# Mutating a nanobody against a Bacteroidota ABC transporter ATPase

The starting design is a nanobody that sits against the N-terminal segment of its target, an ABC transporter ATPase from Bacteroidota (possibly a single domain of it).

Starting nanobody: QVQLQESGGGLVQPGGSLRLSCAASGSVDSIDSMGWYRQPPGKQREWVATIDSGGAPIYADSVKGRFAISRDNAKNTVYLQMNDLKPEDTAVYYCNADDGDTDSWGQGTQVTVSS

Target: MLTPKIAHLPDFDDASRVWVYVSARPLSQAEAETLQEAIDDFTERWTAHNRALKAVGEVFARQFVLLMVDESQAGASGCSIDQSVHFLEAMSHQMGVDLLERMRFGWVEDGRLHMAHRDEFAEYVRSHRIGPSTLVVNTLVQTKRDLRERWLVSFDQSWHQRVV

Predicted structure:
């Protein structure tokens, strides 16, 4: 699986807001299942100004956490976003893994997702293991539409070029 | 358990076309994605194309624009339309199915591009 399943949910609007978070290491299968259950519980109870949000989340490829809100009913507030960050911080502490990693990057090689810290990723670019047409993971997508259409982009069309 | 059976390989001249099929049977409801890999003579197996359950195709750079992957969910079958074939496309082509836990592989079908 190379793309998140929530990008294709028919009952969420394409303008639905998306947040992407990266784990500092690969999760075990058991860790990913535990985290997914916690995300399902969190999104079921997630609110803005005491109104329930229409929300879903996905642990993707044992590497990413995605949260998505369909704002057609109620929009996420600054407090709602704080709730989700506090949830991920609590899960990070409970599981002994940082789920708010900012310097691990993903690419597709041989039909599989690979991850590396920025420094190692930069070395792969210099050694041509990662080339201009290599598909890289765009963790900066902010909408369901962009999650569906721009999750994987070529390296030469990505923000990764500016940080390696 | 998922069983995969490829078909449609053969001998074709450069510039020709072939359509590969892969029928899945067994525990097919658990399949998240299906794809094609190929093993050229004397080389390691390499990825060709993947199609997720949402129907979004992804291609290796070497085949983009020439090959098209498609999926018939009703028949649990994935297809690879191969156009403008070149001698370097000569390989055994393998179907793959991924259910999130394990990969299932077919036995392969030979494609030979030669004049």
């Amino acid at each position: 699986m190379l793309t998140p399943k929530i990008a294709h949910l028919p009952d969420f609007d394409d303008a639905s807001r998306v947040w992407v978070y990266v784990s500092a290491r690969p999760l075990s299968q058991a860790e990913a299942e535990t985290l997914q259950e916690a995300i399902d519980d969190f999104t079921e109870r997630w609110t803005a100004h005491n109104r329930a949000l229409k929300a879903v989340g996905e642990v993707f490829a044992r590497q990413f956490v995605l949260l998505m809100v369909d704002e057609s009913q109620a929009g996420a507030s600054g407090c709602s976003i704080d709730q989700s960050v506090h949830f991920l911080e609590a899960m990070s502490h409970q599981m002994g893994v940082d789920l708010l990693e900012r310097m691990r990057f993903g690419w597709v090689e041989d039909g599989r997702l690979h991850m590396a810290h920025r420094d190692e990723f930069a070395e792969y670019v210099r050694s041509h293991r990662i080339g201009p047409s290599t598909l890289v993971v765009n963790t900066l997508v902010q909408t369901k539409r962009d999650l569906r259409e721009r999750w994987l982009v070529s390296f030469d069309q990505s923000w990764h070029q500016r940080v390696v | 358990q998922v069983q995969l059976q490829e078909s449609g390989g053969g001998l074709v001249q450069p510039g020709g076309s072939l359509r590969l099929s892969c029928a899945a049977s067994g525990s097919v409801d658990s399949i998240d994605s299906m794809g094609w890999y190929r093993q050229p003579p004397g080389k390691q197996r390499e990825w060709v194309a993947t199609i997720d359950s949402g129907g979004a195709p992804i291609y290796a750079d070497s085949v983009k624009g020439r090959f098209a992957i498609s999926r018939d969910n009703a028949k649990n079958t994935v297809y690879l339309q191969m156009n403008d074939l070149k001698p370097e496309d000569t390989a055994v082509y393998y179907c793959n199915a991924d259910d999130g836990d394990t990969d299932s592989w077919g036995q392969g079908t030979q494609v030979t591009v030669s004049s």

Numbering runs sequentially along each chain and follows no antibody scheme. All structures and outcomes here are computed predictions, untested by experiment.

CDR2 holds the start of the target chain: binder Asp52 lies against target Met1 and hydrogen-bonds to Thr3 and the backbone of Leu2 and Thr3, while binder Thr50 and Ile58 meet target Leu2. Binder Asp32 forms a salt bridge with target Lys5, and binder Asp98 hydrogen-bonds to the backbone of target Met1. In the framework, Trp47 rests on target Val108, Asp110 and Gly111.

Each trial mutates the incumbent, the best nanobody so far, and is compared with it.

## Trial 1: D52N

Q: Asp52 in CDR2 hydrogen-bonds to target Leu2 and Thr3. What happens when it becomes asparagine?

A: Predicted binding is greatly reduced, and no reliable pose emerges. Asparagine removes the charge and swaps an acceptor oxygen for a donor group, which probably suits the target's backbone NH groups poorly.

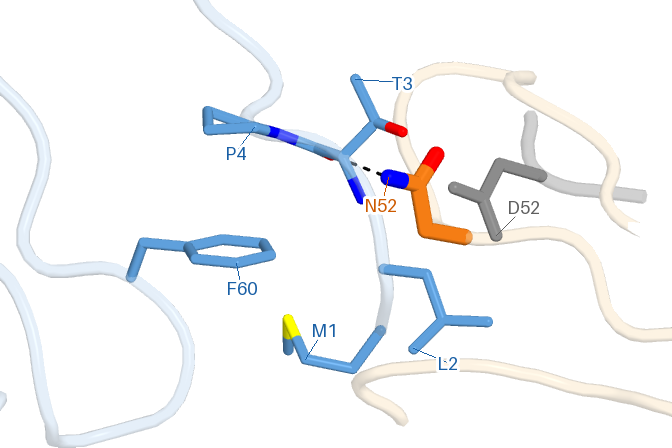
Binder D52N, old side chain gray and new orange, with target Met1, Leu2, Thr3 and Pro4 in blue. Dashes in these pictures mark polar contacts in a single prediction; a bond that most other predictions lack is treated as absent in the text.

## Trial 2: S33N/I58V/T102D

Q: CDR1 Ser33 grazes target Met1, CDR2 Ile58 contacts target Leu2 and Leu152, and CDR3 Thr102 has no stable partner. How does S33N/I58V/T102D fare?

A: The variant is predicted to bind more weakly. Its placement is uncertain, and no single mutation can be blamed.

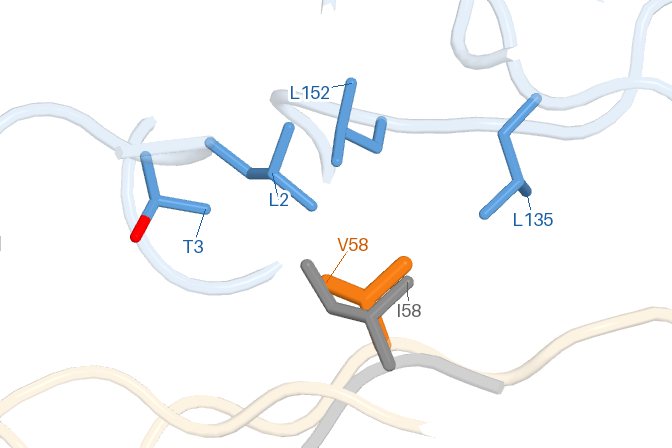
Binder I58V near target Leu2, Thr3, Leu135 and Leu152.

## Trial 3: D52N/G54S

Q: What if D52N, beside target Leu2 and Thr3, comes with serine at CDR2 Gly54, which skims target His8?

A: The modelled interface deteriorates sharply, leaving no dependable pose. As with D52N alone, the missing carboxylate is the likely cause.

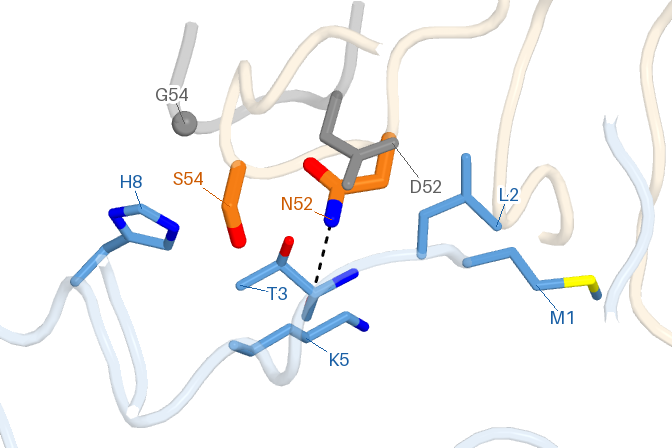
Binder D52N/G54S with target Met1, Leu2, Thr3 and His8.

## Trial 4: S33I/T50I/D52H

Q: Binder Ser33, Thr50 and Asp52 line target Met1 through Thr3. What do two isoleucines and a histidine, respectively, do there?

A: They are expected to reduce affinity severely. No clear pose is found; losing the Asp52 hydrogen bonds plausibly contributes, though the mutations cannot be separated.

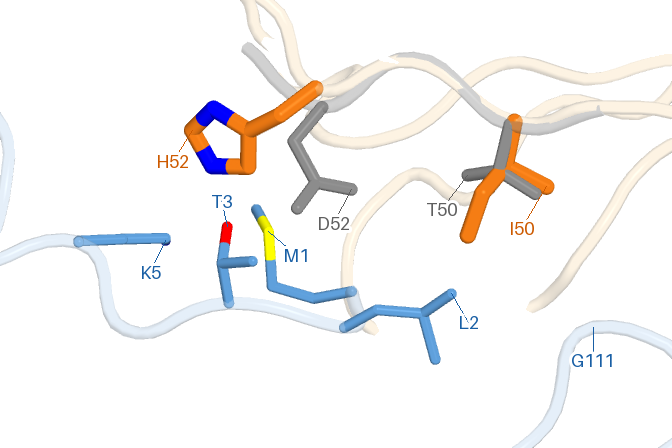
Binder T50I/D52H laid onto the earlier pose, near target Met1, Leu2, Thr3 and Gly111.

## Trial 5: I58V/D103E

Q: Binder Ile58 touches target Leu2 and Leu152, while CDR3 Asp103 has no lasting contact. What follows from shortening the first to valine and lengthening the second to glutamate?

A: Predicted binding is improved, and both mutations are carried forward. Val58 keeps both leucine contacts, and Glu103 forms a salt bridge with target Arg112. Glutamate's longer reach may explain the gain, although it is not tested alone.

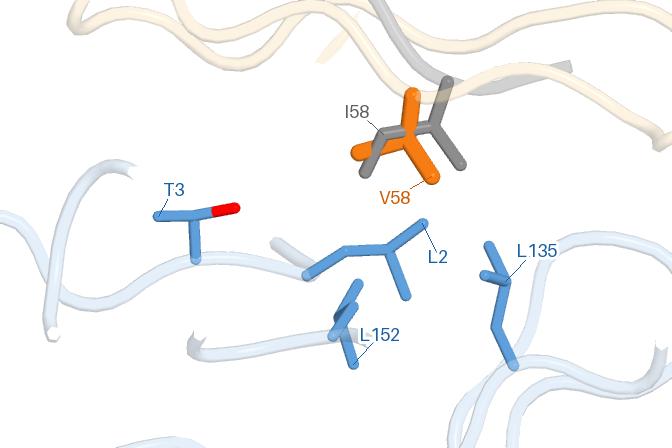
Binder I58V with target Leu2, Thr3, Leu135 and Leu152.

## Trial 6: D52E/S53T/G54L

Q: In CDR2, Asp52 grips the target backbone, Ser53 brushes target Met1 and Lys5, and Gly54 skims target His8. What does D52E/S53T/G54L do?

A: Predicted binding is essentially unchanged, so the incumbent stays. The nanobody docks differently, with Glu52 forming a salt bridge to target Arg104, albeit near the like-charged Glu120, and Leu54 against target Glu120 and Glu123. This does not show that glutamate fits the original site.

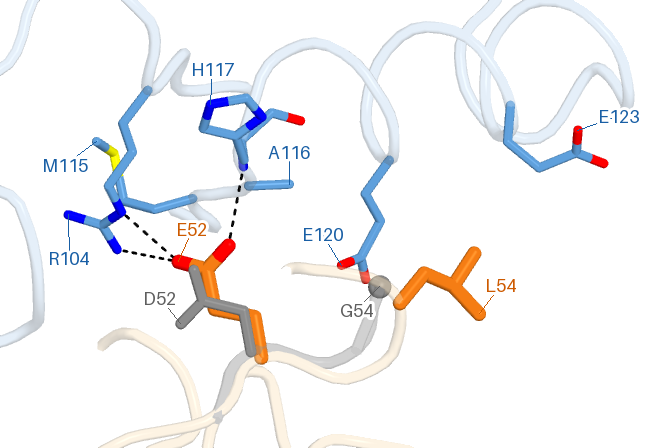
Binder D52E/G54L near target Arg104, His117, Glu120 and Glu123, with the old binder laid onto the new pose.

## Trial 7: D98Y

Q: CDR3 Asp98 now only grazes target Arg112. How does tyrosine compare?

A: The modelled interface improves, and D98Y joins the incumbent. Tyr98 lies against target Arg112, plausibly because an aromatic ring suits arginine's flat, positive end. Binder Tyr37 and Asn96 also gain hydrogen bonds to that arginine, and the binder's Ala56 backbone gains one to target Thr3.

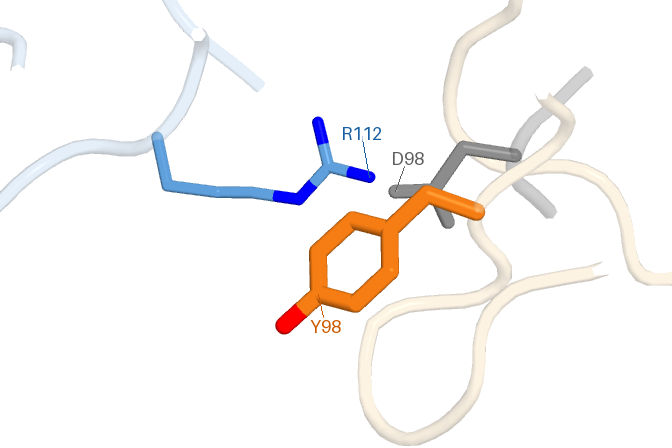
Binder D98Y with target Arg112.

## Trial 8: A56F

Q: CDR2 Ala56 bonds to target Thr3 through its backbone. What does phenylalanine do here?

A: The design is predicted to bind far more weakly. Phe56 reaches target Thr3 and Leu152, but binder Tyr37 loses target Asp110 and Arg112, and binder Trp47 loses target Val108. In this setting, the ring seems to cost more than it adds.

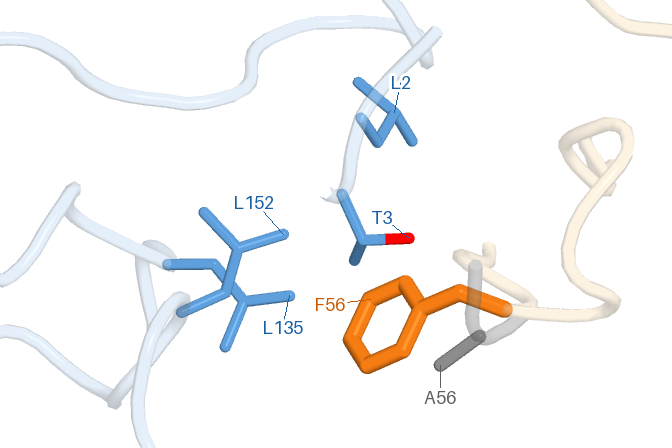
Binder A56F near target Leu2, Thr3, Leu135 and Leu152, with the old binder laid onto the new pose.

## Trial 9: T50Y

Q: CDR2 Thr50 rests on target Leu2. What if it becomes tyrosine?

A: Predicted binding is drastically reduced, with no trustworthy pose. The ring may be too bulky for this spot.

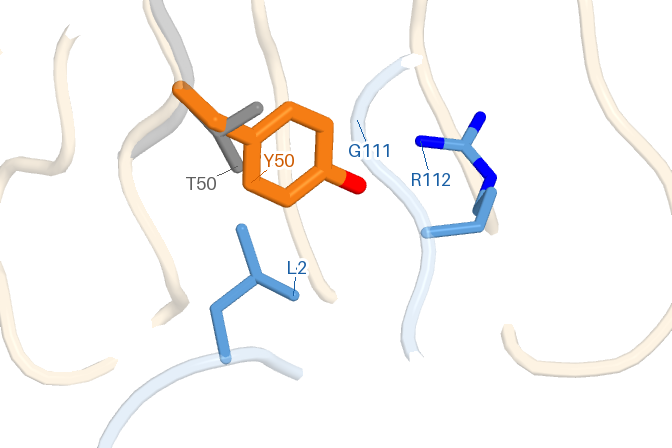
Binder T50Y laid onto the earlier pose, with target Leu2, Gly111 and Arg112.

## Trial 10: A56Q

Q: How does glutamine fare in place of binder Ala56, the backbone partner of target Thr3?

A: It is expected to reduce affinity. Gln56 hydrogen-bonds to target His8, but binder Asp52 loses its bonds to the backbone of target Leu2 and Thr3, apparently a poor exchange.

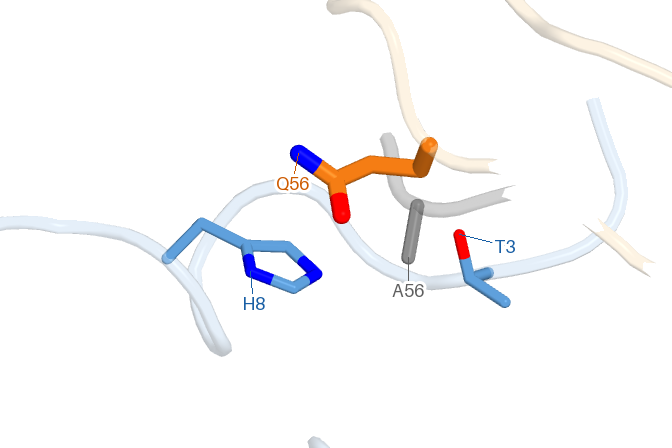
Binder A56Q with target Thr3 and His8.

## Trial 11: D32M/D52F/S53P

Q: CDR1 Asp32 and CDR2 Asp52 and Ser53 gather around target Met1. What comes of making them methionine, phenylalanine and proline?

A: The modelled interface deteriorates greatly, and the pose is uncertain. Phenylalanine cannot reproduce the Asp52 hydrogen bonds, though the other mutations may also hurt.

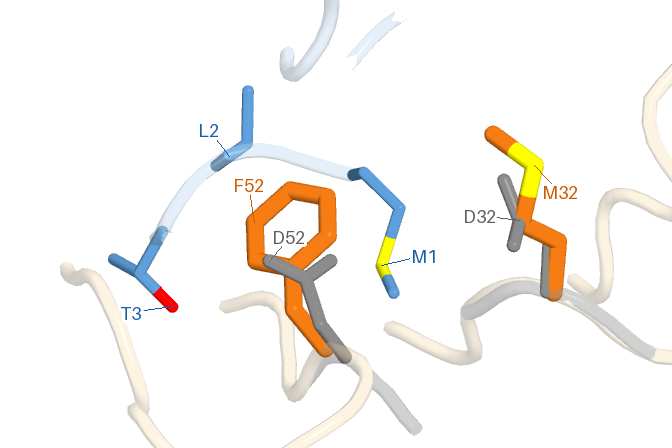
Binder D32M/D52F laid onto the earlier pose, with target Met1, Leu2 and Thr3.

## Trial 12: S53N/A56M

Q: Binder Ser53 brushes target Met1 and Lys5, and binder Ala56 bonds to target Thr3. What about asparagine and methionine there?

A: Predicted binding is reduced. Asn53 hardly reaches target Met1, while Met56 contacts target Thr3, His8 and Arg148 without the backbone hydrogen bond. That loss may outweigh the added packing.

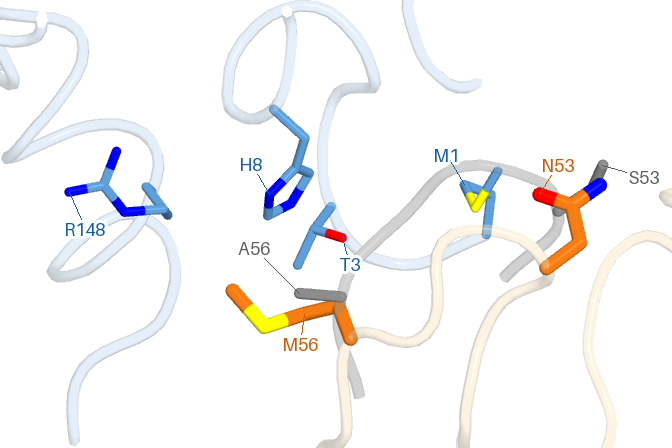
Binder S53N/A56M with target Met1, Thr3, His8 and Arg148.

## Trial 13: G55H

Q: CDR2 Gly55 lightly touches target Thr3 and His8. What does histidine change?

A: This variant is predicted to bind more weakly. His55 finds no stable partner, and binder Ala56 loses its bond to target Thr3, suggesting that glycine helps shape the loop.

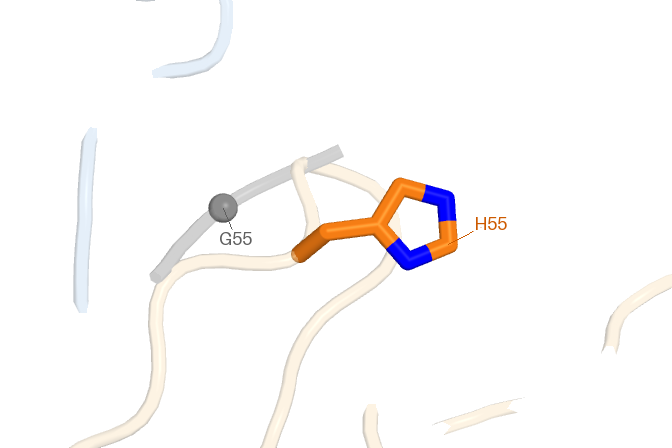
Binder G55H, with the old binder laid onto the new pose and no target residue close enough to draw.

## Trial 14: A56G

Q: What happens when binder Ala56, bonded to target Thr3, is trimmed to glycine?

A: The mutation is expected to enhance affinity and is kept. The Gly56 backbone hydrogen-bonds to both target Thr3 and His8, probably because glycine lets the loop settle closer.

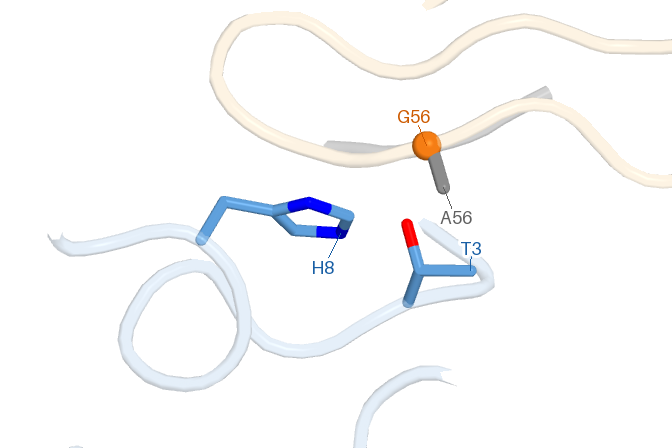
Binder A56G with target Thr3 and His8.

## Trial 15: G54N/G100E

Q: CDR2 Gly54 skims target Lys5 and His8, and CDR3 Gly100 has no regular partner. How do asparagine and glutamate fare in their places?

A: Predicted binding is reduced. Asn54 still only skims those residues, and Glu100 grazes target Gln29. Binder Asp52 loses its packing against target Leu2 and binder Gly56 its bond to target Thr3, so the loop appears to loosen without compensation.

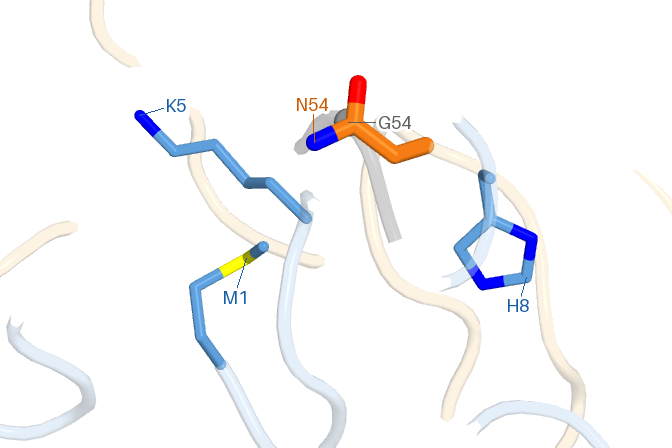
Binder G54N with target Met1, Lys5 and His8.

## Trial 16: S33N/G56F

Q: Binder Ser33 grazes target Met1, and binder Gly56 bonds to target Thr3 and His8. What does S33N/G56F bring?

A: The modelled interface deteriorates. In a shifted pose, Asn33 bonds to the backbone of target Met1, and Phe56 meets target Thr3 and Leu152. These gains apparently fail to repay the loss of the Gly56 bonds and of framework contacts with target Val108 and Asp110.

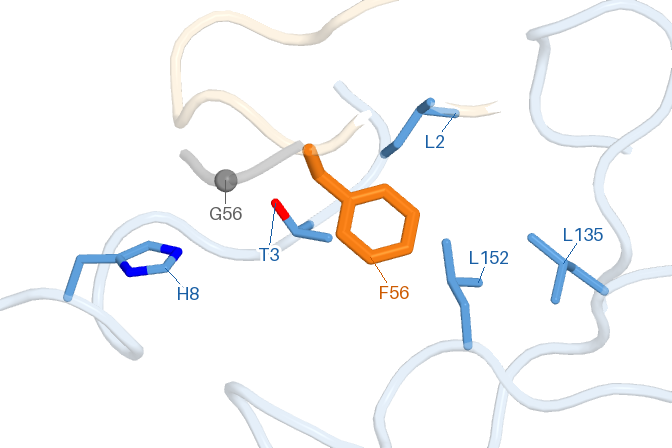
Binder G56F with target Thr3, His8, Leu135 and Leu152.

## Trial 17: G54N/G56F/G100E

Q: Binder Gly54 skims target Lys5 and His8, binder Gly56 bonds to target Thr3 and His8, and binder Gly100 lacks a steady partner. What if they become asparagine, phenylalanine and glutamate together?

A: The design is predicted to bind more tightly and becomes the incumbent. The pose shifts, again giving up framework contacts. Now, however, Asn54 hydrogen-bonds to target Thr3 and the backbone of Thr3 and Pro4, Phe56 lies against target Thr3, Leu135 and Leu152, and Glu100 meets target Ala61 and Arg62. Since G54N/G100E and the earlier Phe56 variants all lost ground, the mutations seem interdependent: the ring may favor a pose in which the other two find partners.

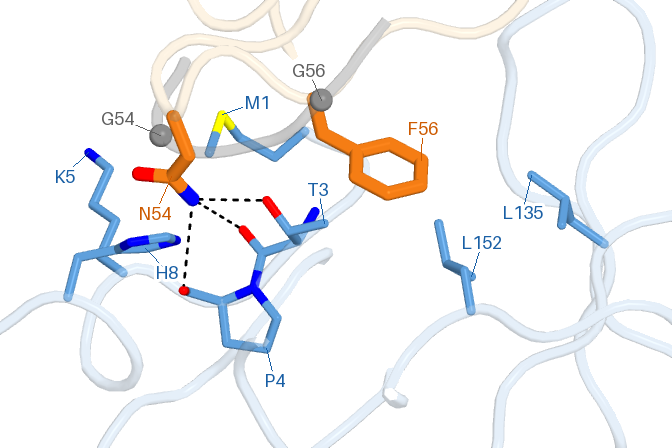
Binder G54N/G56F near target Thr3, Pro4, His8, Leu135 and Leu152, with the old binder laid onto the new pose.

## The design with G54N/G56F/I58V/D98Y/G100E/D103E

The best design overall keeps I58V/D103E, D98Y and G54N/G56F/G100E, with position 56 passing from alanine through glycine to phenylalanine. It is predicted to bind far more tightly than the start, in a confidently modelled pose.

Final nanobody: QVQLQESGGGLVQPGGSLRLSCAASGSVDSIDSMGWYRQPPGKQREWVATIDSNGFPVYADSVKGRFAISRDNAKNTVYLQMNDLKPEDTAVYYCNAYDEDTESWGQGTQVTVSS

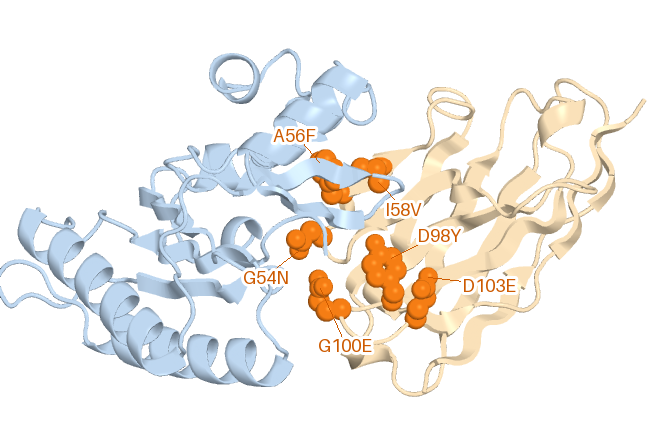
The final complex, target pale blue and binder pale orange, with side chains that differ from the start as orange spheres.

## What this target wants from a binder

The predictions favor a CDR2 that hydrogen-bonds to the target's N-terminal backbone, through aspartate at 52 and, in the final pose, asparagine at 54. Hydrophobic binder residues 56 and 58 cover target Leu2, Leu135 and Leu152, while framework Trp47 rests on target Asp110 and Gly111. In CDR3, they favor aromatic Tyr98 and acidic Glu103 around target Arg112, with acidic Glu100 and Asp101 beside target Arg62.

They argue against replacing binder Asp52, which never preserves a reliable pose at this site, and against tyrosine at 50 or histidine at 55. Enlarging binder position 56 without support is also disfavored: phenylalanine pays off only alongside G54N/G100E.